Researcher: The binder covers a stretch of target strands, neighbouring loops and a short helix, where hydrophobic side chains mix with charged ones. The target is UPF0301 protein EYC70_16270 from a Planctomycetota bacterium.

Target sequence: MLAGVSADLQPGVLLLADPSLTDSNFEGSVVLLCAHGAEGSLGLVLNRPLDFRVDQVLEDPGPFQGEEAPMLWGGPVGLDRLHVLHAGAAGAHSFAVCAGVTFGGAMQELLRLHQAGAPVRFFLGYSGWDAGQLESELQADSWRVVPATAEEVFDARVESLWRRLMAAQDARYHWMRHASTDPRAN

Starting minibinder, 64 residues: MKKYDYFAFYDEEKGKYLVILMKENSKGIYIDFGAVYFDDIDKKEFKEHIKEEFEKLKEEYLKQ

Structure prediction before any mutation:
């Protein structure tokens, strides 16, 4: 099994930076893989808030006005480009990443979703991988791969997210290895 | 200076490129204002034509 530890790369997995990864862009990061294929991959870092709020970036923030919701740093590419994850349905401007998680969307719909109480998270920049690059990083043990849940993707406690996910990963992985040993030894 | 741009990626599940049309707001941030899927085009052909196709798509969206 160990599928939660060694899940195939596909949209809707989390990439958990291995503790040995010291690249300043990705050290201690949790990355949602939003798109993946033969041509490369697209991801958003979930746990790096920026020092300014969503209402400081949007011209007409609507229901975000005055809220303490920070903009998130999605990765090093295109820091002047806004990207979005939300819990609404995929439409013409968006695509489903996994159950309960949609990438993209027209601003009017995003504001409506937020006003209705659905999670919406805004990012500046994204993480990109060329063809084969992410696979090579996995072979170098740079990332641990687990399936994402919408709860994890939209978890507001971003500063502890990596530690909590790594702890859950280690506990499940460690337990499962013991469960596969000789039953008579227990 | 570049008021309009795009963000494109290949959607493996649909077998198509998704092109998101973006416009710079007054705070210097590019925001989605349109999107379209391109059918039946490989990566090399897409890269050769995307800039021309972007200009056509931009014109179509701005007419609305």
């Amino acid at each position: 099994m160990l599928a939660g530890v060694s899940a195939d790369l596909q949209p809707g997995v989390l990439l958990l930076a291995d503790p040995s990864l010291t690249d300043s862009n990705f050290e201690g990061s949790v990355v949602l893989l939003c798109a993946h294929g033969a041509e490369g991959s697209l991801g958003l870092v979930l746990n790096r808030p920026l020092d300014f709020r969503v209402d400081q970036v949007l011209e007409d923030p609507g229901p975000f006005q005055g809220e303490e919701a920070p903009m998130l740093w999605g990765g090093p590419v295109g820091l002047d480009r806004l990207h979005v994850l939300h819990a609404g349905a995929a439409g013409a401007h968006s695509f489903a990443v996994c159950a309960g998680v949609t990438f993209g969307g027209a601003m009017q719909e995003l504001l409506r979703l937020h006003q209705a109480g659905a999670p919406v998270r805004f990012f500046l920049g994204y993480s990109g991988w060329d063809a084969g690059q992410l696979e090579s990083e996995l072979q170098a043990d740079s990332w641990r791969v687990v399936p994402a849940t919408a709860e994890e993707v939209f978890d507001a406690r971003v500063e502890s997210l990596w530690r909590r996910l790594m702890a859950a990963q280690d506990a499940r992985y460690h337990w499962m290895r013991h469960a596969s040993t000789d039953p008579r030894a227990n | 200076m570049k008021k309009y741009d795009y963000f494109a990626f290949y959607d493996e599940e649909k077998g198509k490129y998704l092109v998101i049309l973006m416009k710079e707001n007054s705070k210097g941030i590019y925001i989605d204002f349109g999107a379209v899927y391109f059918d039946d085009i490989d990566k090399k052909e897409f890269k050769e034509h995307i800039k021309e196709e972007f200009e056509k798509l931009k014109e179509e969206y701005l007419k609305q």

Modeller: Its strands lie against that surface. All structures and outcomes here are computed predictions of the interface, not measurements.

Researcher: Is the starting binder predicted to bind better with p.Tyr10Glu + p.Tyr30Leu + p.Ala35Phe?

Modeller: No, far worse, with no reliable placement on the target. Originally, binder Tyr30 hydrogen-bonds backbone to backbone with target Asp80 and Leu82, its ring against Asp80 and Arg81. Binder Ala35 touches target His93, while Tyr10 has no steady contact. Losing the ring or crowding His93 could hurt, but the changes can't be separated. The start remains the current lead.

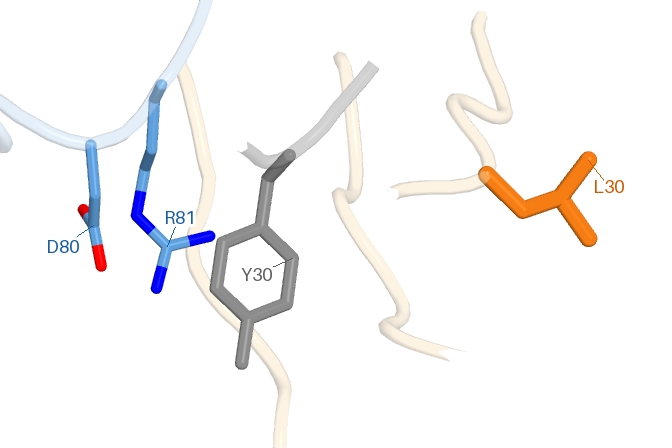
Binder p.Tyr30Leu, overlaid on the earlier pose near target Asp80 and Arg81, with the old side chain gray, the new one orange and target residues blue. These views use one predicted model apiece and draw its polar contacts as dashes; some don't hold up in repeat predictions, and the text doesn't count them.

Researcher: Suppose we introduce p.Asn25Lys + p.Ser26His + p.Tyr30Asp. What happens?

Modeller: Predicted binding weakens greatly, and no dependable complex emerges. In the current lead, Asn25 hydrogen-bonds to the target's Val57 backbone, and Ser26 to its Glu59. Larger residues may not fit that turn, and binder Asp30 would bring negative charge near target Asp80.

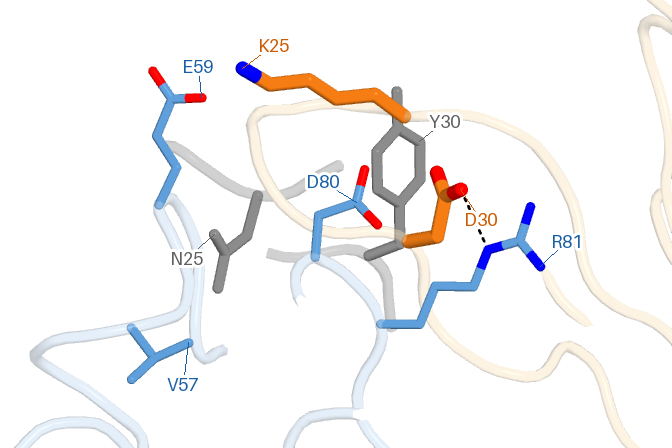
Binder p.Tyr30Asp and p.Asn25Lys with target Val57, Glu59, Asp80 and Arg81.

Researcher: Does the p.Asp5Gln + p.Glu12Ile + p.Ser26Phe mutant lose affinity?

Modeller: Yes, heavily in the prediction, and its position becomes uncertain. Glutamine lacks the charge for binder Asp5's salt bridge to target Arg81, and phenylalanine lacks the hydroxyl Ser26 offers target Glu59. Binder Glu12, which rests against target Gly37, also goes. Any of these might contribute.

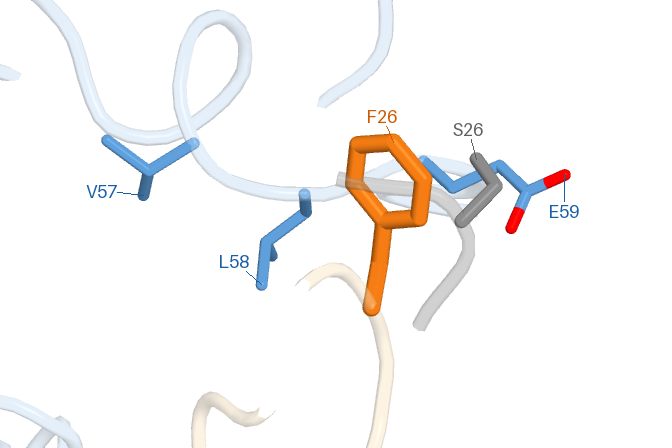
Binder p.Ser26Phe beside target Val57, Leu58 and Glu59.

Researcher: How would you classify the effect of p.Gly34Ala on binding?

Modeller: Decreased, as modelled. The binder's glycine only grazes target His93, whereas alanine sits against it. Elsewhere, binder Phe9 trades target Phe95 for Gly40 and Ser41, Ile20 replaces Phe7 against target Phe103, and Ile29 loses target Leu124. The methyl seems to force an unhelpful rearrangement, so the current lead stays.

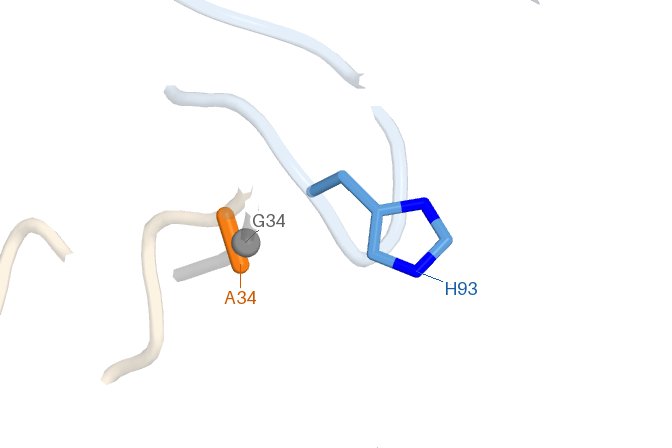
Binder p.Gly34Ala near target His93, with the old binder overlaid on the new pose.

Researcher: Hypothetically, would p.Glu12Lys + p.Lys27Asn + p.Asp32Ser make the binder worse or better?

Modeller: Much worse, by prediction, with no trustworthy pose. Binder Lys27 normally lies along target Val57 and hydrogen-bonds to the Gln56 backbone, while binder Asp32 bonds to target His93. Shorter replacements may fall short of those partners, and position 12 reverses its charge too.

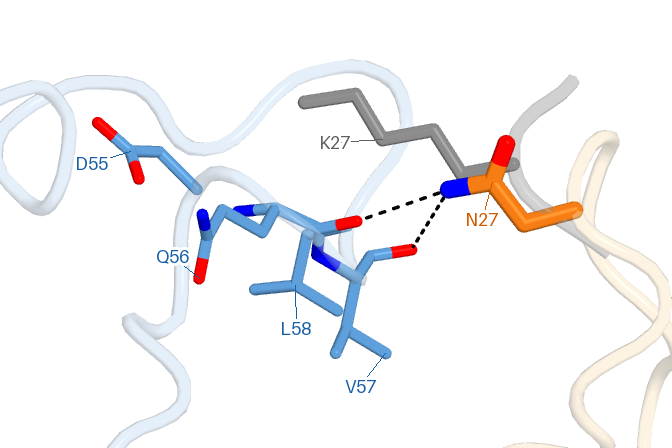
Binder p.Lys27Asn with target Asp55, Gln56, Val57 and Leu58.

Researcher: Would p.Tyr61Phe strengthen the grip?

Modeller: No, predicted binding stays roughly where it was. Neither ring makes steady target contact from this position on the binder's helix, so the hydroxyl appears dispensable here. The change isn't kept.

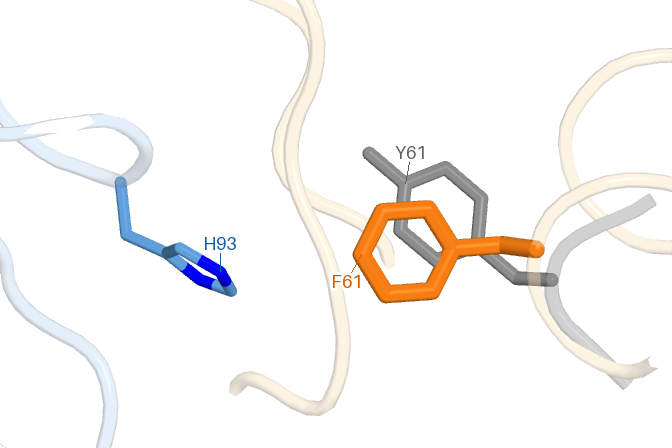
Binder p.Tyr61Phe and target His93.

Researcher: Is binding expected to be better with p.Tyr10Asn + p.Leu18Lys + p.Asn25His?

Modeller: No, far worse, and the binder finds no convincing position. Its Asn25 had bonded to the target's Val57 backbone, its Leu18 only brushed target Phe95, and its Tyr10 had no steady partner. Replacing hydrophobic strand residues might also unsettle the binder's own fold.

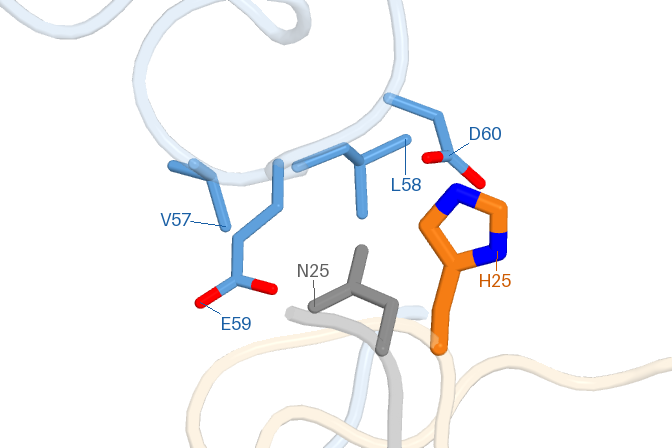
Binder p.Asn25His beside target Val57, Leu58, Glu59 and Asp60.

Researcher: Suppose the binder carries p.Glu12Tyr + p.Ile29Lys + p.Lys43Glu. What then?

Modeller: Binding would probably weaken sharply, as no reliable complex is predicted. Binder Ile29 nestles against target Val57, Asp80 and Leu124, a partly greasy site that may suit lysine poorly. Binder Glu43 would face target Glu39, and Tyr12 adds bulk near target Gly37. The start is still the current lead.

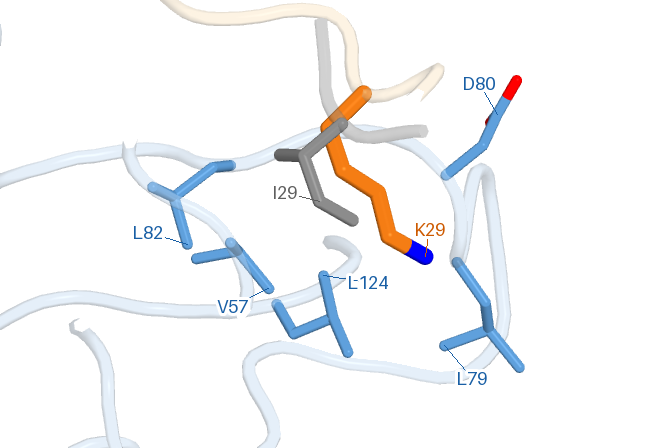
Binder p.Ile29Lys among target Val57, Asp80, Leu82 and Leu124.

Researcher: Does p.Phe9Tyr + p.Tyr30Phe + p.Gly34Ala cost affinity?

Modeller: No, it gains predicted affinity and becomes the current lead. The pose shifts. Binder Tyr9 lies against target Ala35, Gly40, Ser41 and Leu42, whereas Phe9 met Phe95. Binder Phe30 keeps the backbone pairing and the contact with target Arg81. Binder Asp32 switches its hydrogen bond from target His93 to His83, and Ile20 reaches target Phe103. Ala34, unfavorable alone, now just skims His93, so its effect may depend on the accompanying changes.

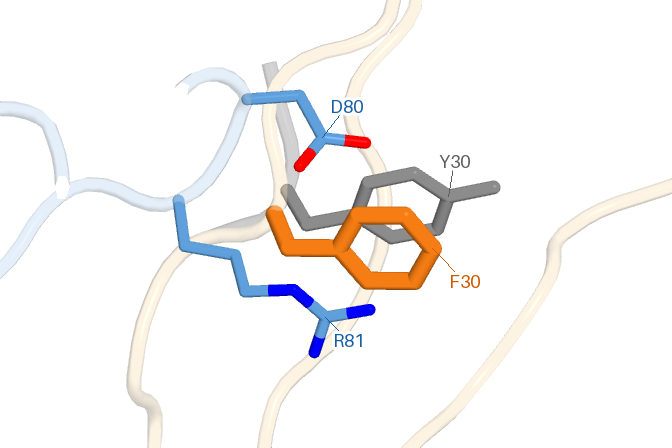
Binder p.Tyr30Phe with target Asp80 and Arg81.

Researcher: On that lead, is binding increased, decreased or unchanged by p.Asp5Ser?

Modeller: Greatly decreased, in the prediction. The salt bridge from the binder's first strand to target Arg81 becomes a neutral hydrogen bond. Binder Asp32 also loses its bond to target His83, and binder Ala35 its backbone bonds to target His93 and Ser94. This single change suggests that the charge pair steadies the wider interface, so Asp5 stays.

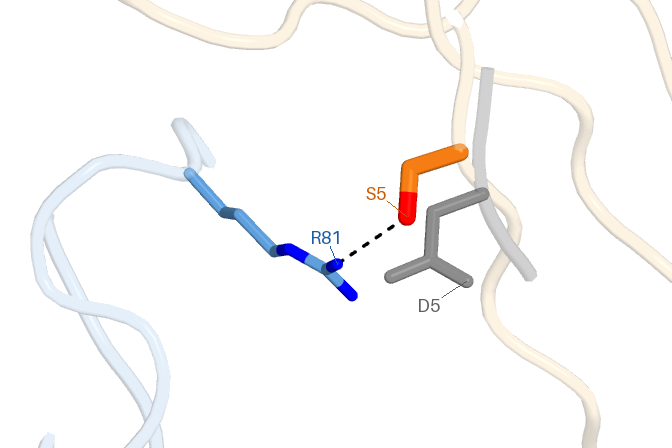
Binder p.Asp5Ser and target Arg81.

Researcher: Would p.Lys27Phe + p.Ile29Val + p.Tyr37Phe make it worse or better?

Modeller: The prediction is much worse. Binder Phe27 still touches target Val57 and Leu58, but lysine's hydrogen bonds to the Asp55 and Leu58 backbone disappear. Binder Val29 keeps target Val57 but loses Asp80, while either ring at 37 meets target Phe95. The lost hydrogen bonds are a plausible cause, though not isolated.

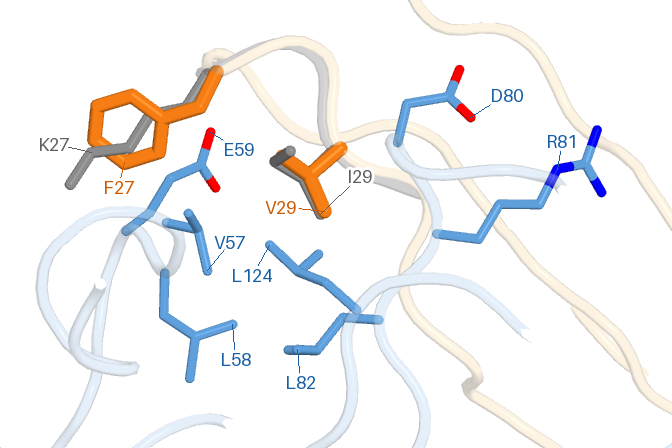
Binder p.Lys27Phe and p.Ile29Val near target Val57, Leu58, Glu59 and Asp80.

Researcher: Does p.Phe7Ile tighten the hold?

Modeller: No, modelled binding is about the same. On the binder's first strand, isoleucine retains target Tyr126 but loses Leu42, while binder Lys43 gains a salt bridge to target Glu39. These may offset each other, and a ring seems unnecessary here. The current lead stands.

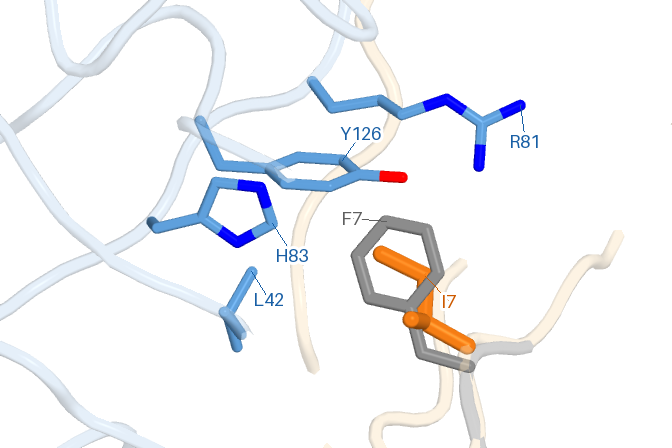
Binder p.Phe7Ile with target Leu42, His83 and Tyr126.

Researcher: Does it bind better with p.Phe7Met + p.Glu12Asp + p.Glu13Leu?

Modeller: Yes, better as predicted, and this becomes the current lead. Flexible Met7 keeps target Leu42 and Tyr126 and adds His83. In the binder's loop, Asp12 hydrogen-bonds to the backbone of target Ala38, which glutamate merely grazed, while position 13 still only brushes target Gln10. The salt bridge from binder Lys43 to target Glu39 appears too, although binder Ala35 loses its bond to target Ser94. The gain belongs to the combination.

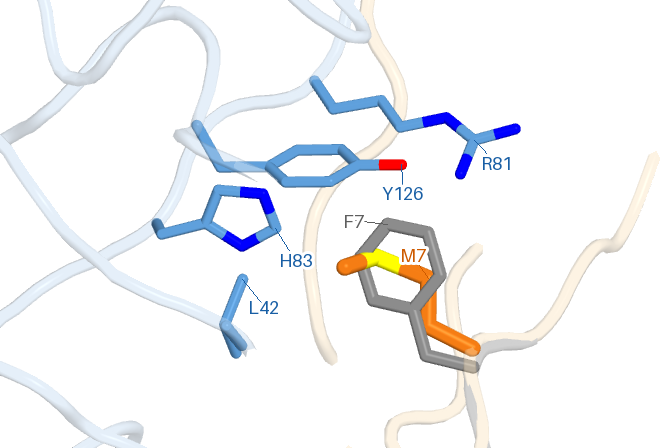
Binder p.Phe7Met with target Leu42, His83 and Tyr126.

Researcher: Suppose p.Phe38Leu is added. What happens to binding?

Modeller: It is predicted to improve, making this the current lead. Neither residue has steady target contact from this binder loop, so the contacts don't explain the gain.

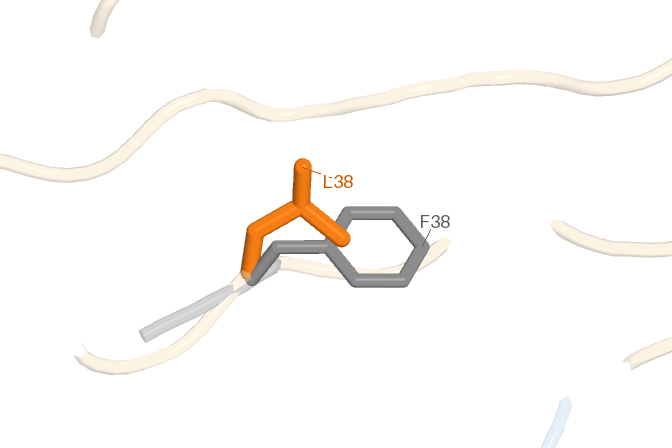
Binder p.Phe38Leu, with no target residue close enough to draw.

Researcher: Does the p.Lys51Glu mutant lose affinity?

Modeller: No, predicted affinity is preserved. This position on the binder's helix has no steady target contact with either charge, which probably explains the tolerance. The current lead keeps lysine.

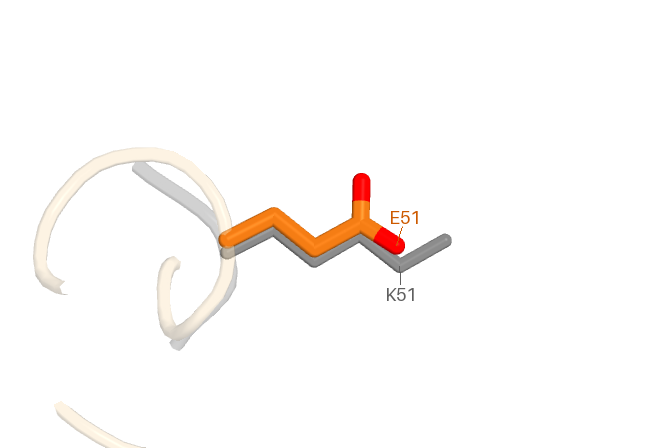
Binder p.Lys51Glu, with no target residue within drawing range.

Researcher: How would you classify p.Asp11Ser?

Modeller: Predicted binding is essentially unchanged. Binder Asp11 only skims target Pro11 and His36, and serine skims just His36, so little seems at stake. It isn't adopted.

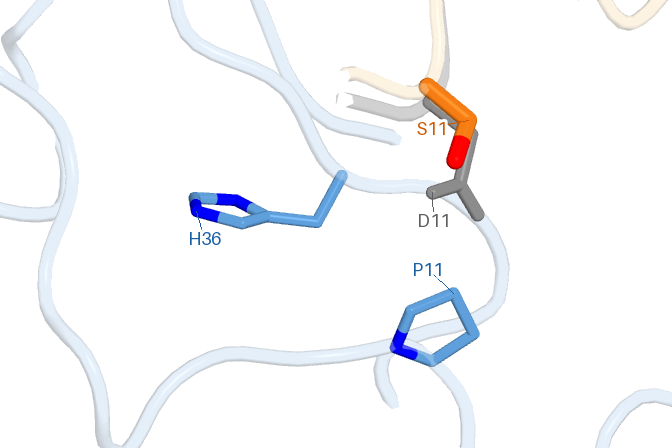
Binder p.Asp11Ser near target Pro11 and His36.

Researcher: Hypothetically, is the binder worse or better with p.Asp11Ser + p.Lys43Glu + p.Tyr61Phe?

Modeller: Worse, according to the prediction. Binder Lys43's salt bridge with target Glu39 gives way to neighbouring negative charges. Position 61, which touches target His93 in the current lead, does so with either ring, and Ser11 stays peripheral. Those two changes each made little difference alone, p.Tyr61Phe on the starting design, so repulsion is the likeliest cause.

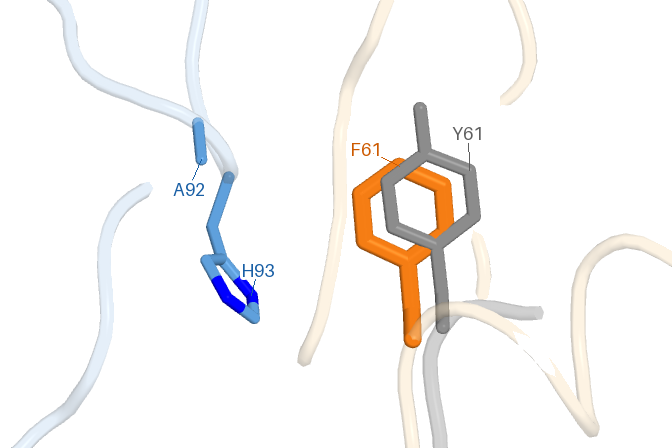
Binder p.Tyr61Phe beside target Ala92 and His93.

Researcher: Would p.Tyr37Phe + p.Lys43Glu + p.Tyr61Phe strengthen the grip?

Modeller: No, it weakens the predicted grip. Binder Phe37 and Phe61 retain target Phe95 and His93 respectively, but Glu43 again faces target Glu39. A backbone bond gained between binder Asp12 and target His36, as in the previous mutant, doesn't compensate. That points to the charge reversal, without isolating it.

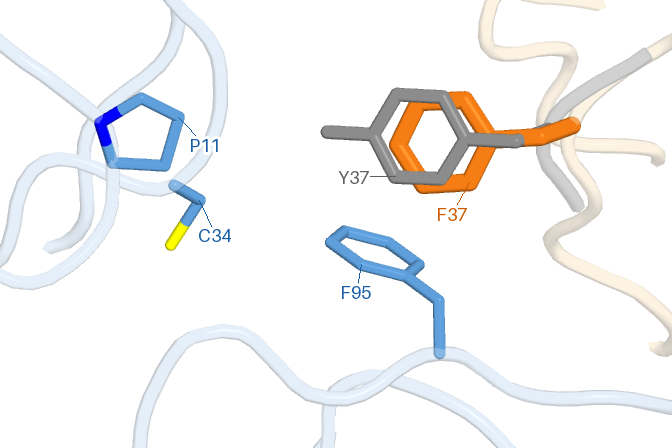
Binder p.Tyr37Phe with target Pro11, Cys34 and Phe95.

Researcher: Which design is best overall?

Modeller: The one carrying p.Phe7Met + p.Phe9Tyr + p.Glu12Asp + p.Glu13Leu + p.Tyr30Phe + p.Gly34Ala + p.Phe38Leu. It is predicted to bind far better than the start, with a confidently modelled interface.

Final sequence: MKKYDYMAYYDDLKGKYLVILMKENSKGIFIDFAAVYLDDIDKKEFKEHIKEEFEKLKEEYLKQ

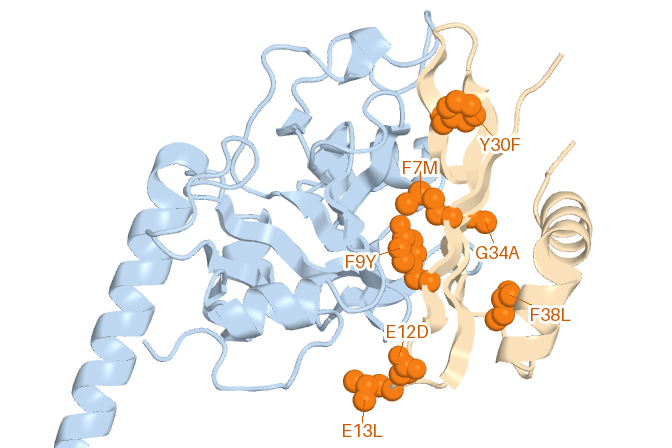
The whole final complex, with the target pale blue, the binder pale orange and side chains that differ from the start as orange spheres.

Researcher: What does this target want from a binder?

Modeller: The predictions favor complementary charges: binder Asp5 against target Arg81, the best-isolated requirement, and binder Lys43 and Lys47 beside target Glu39. They favor backbone pairing from binder Phe30 to target Asp80 and Leu82, and from binder Ala35 to target His93. Polar residues serve the edges, with binder Asn25, Ser26 and Lys27 bonding to the target's Asp55 to Glu59 stretch, Asp12 to its Ala38 backbone and Asp32 to its His83.

Between these anchors, the favored design uses hydrophobic and aromatic side chains. Binder Met7 and Tyr9 cover target Leu42, Leu18 and Tyr37 meet target Phe95, Ile20 meets target Phe103, and the Phe30 ring lies against target Arg81. Leucine is favored at binder position 38, for reasons the contacts don't reveal.

The predictions argue against removing the charge at binder position 5 or adding Ala34 alone to the starting design. On the weaker evidence of combined changes, they also discourage an acid at 43, bulky rings in the 25 to 27 turn, and replacing Ile29 or the aromatic ring at 30.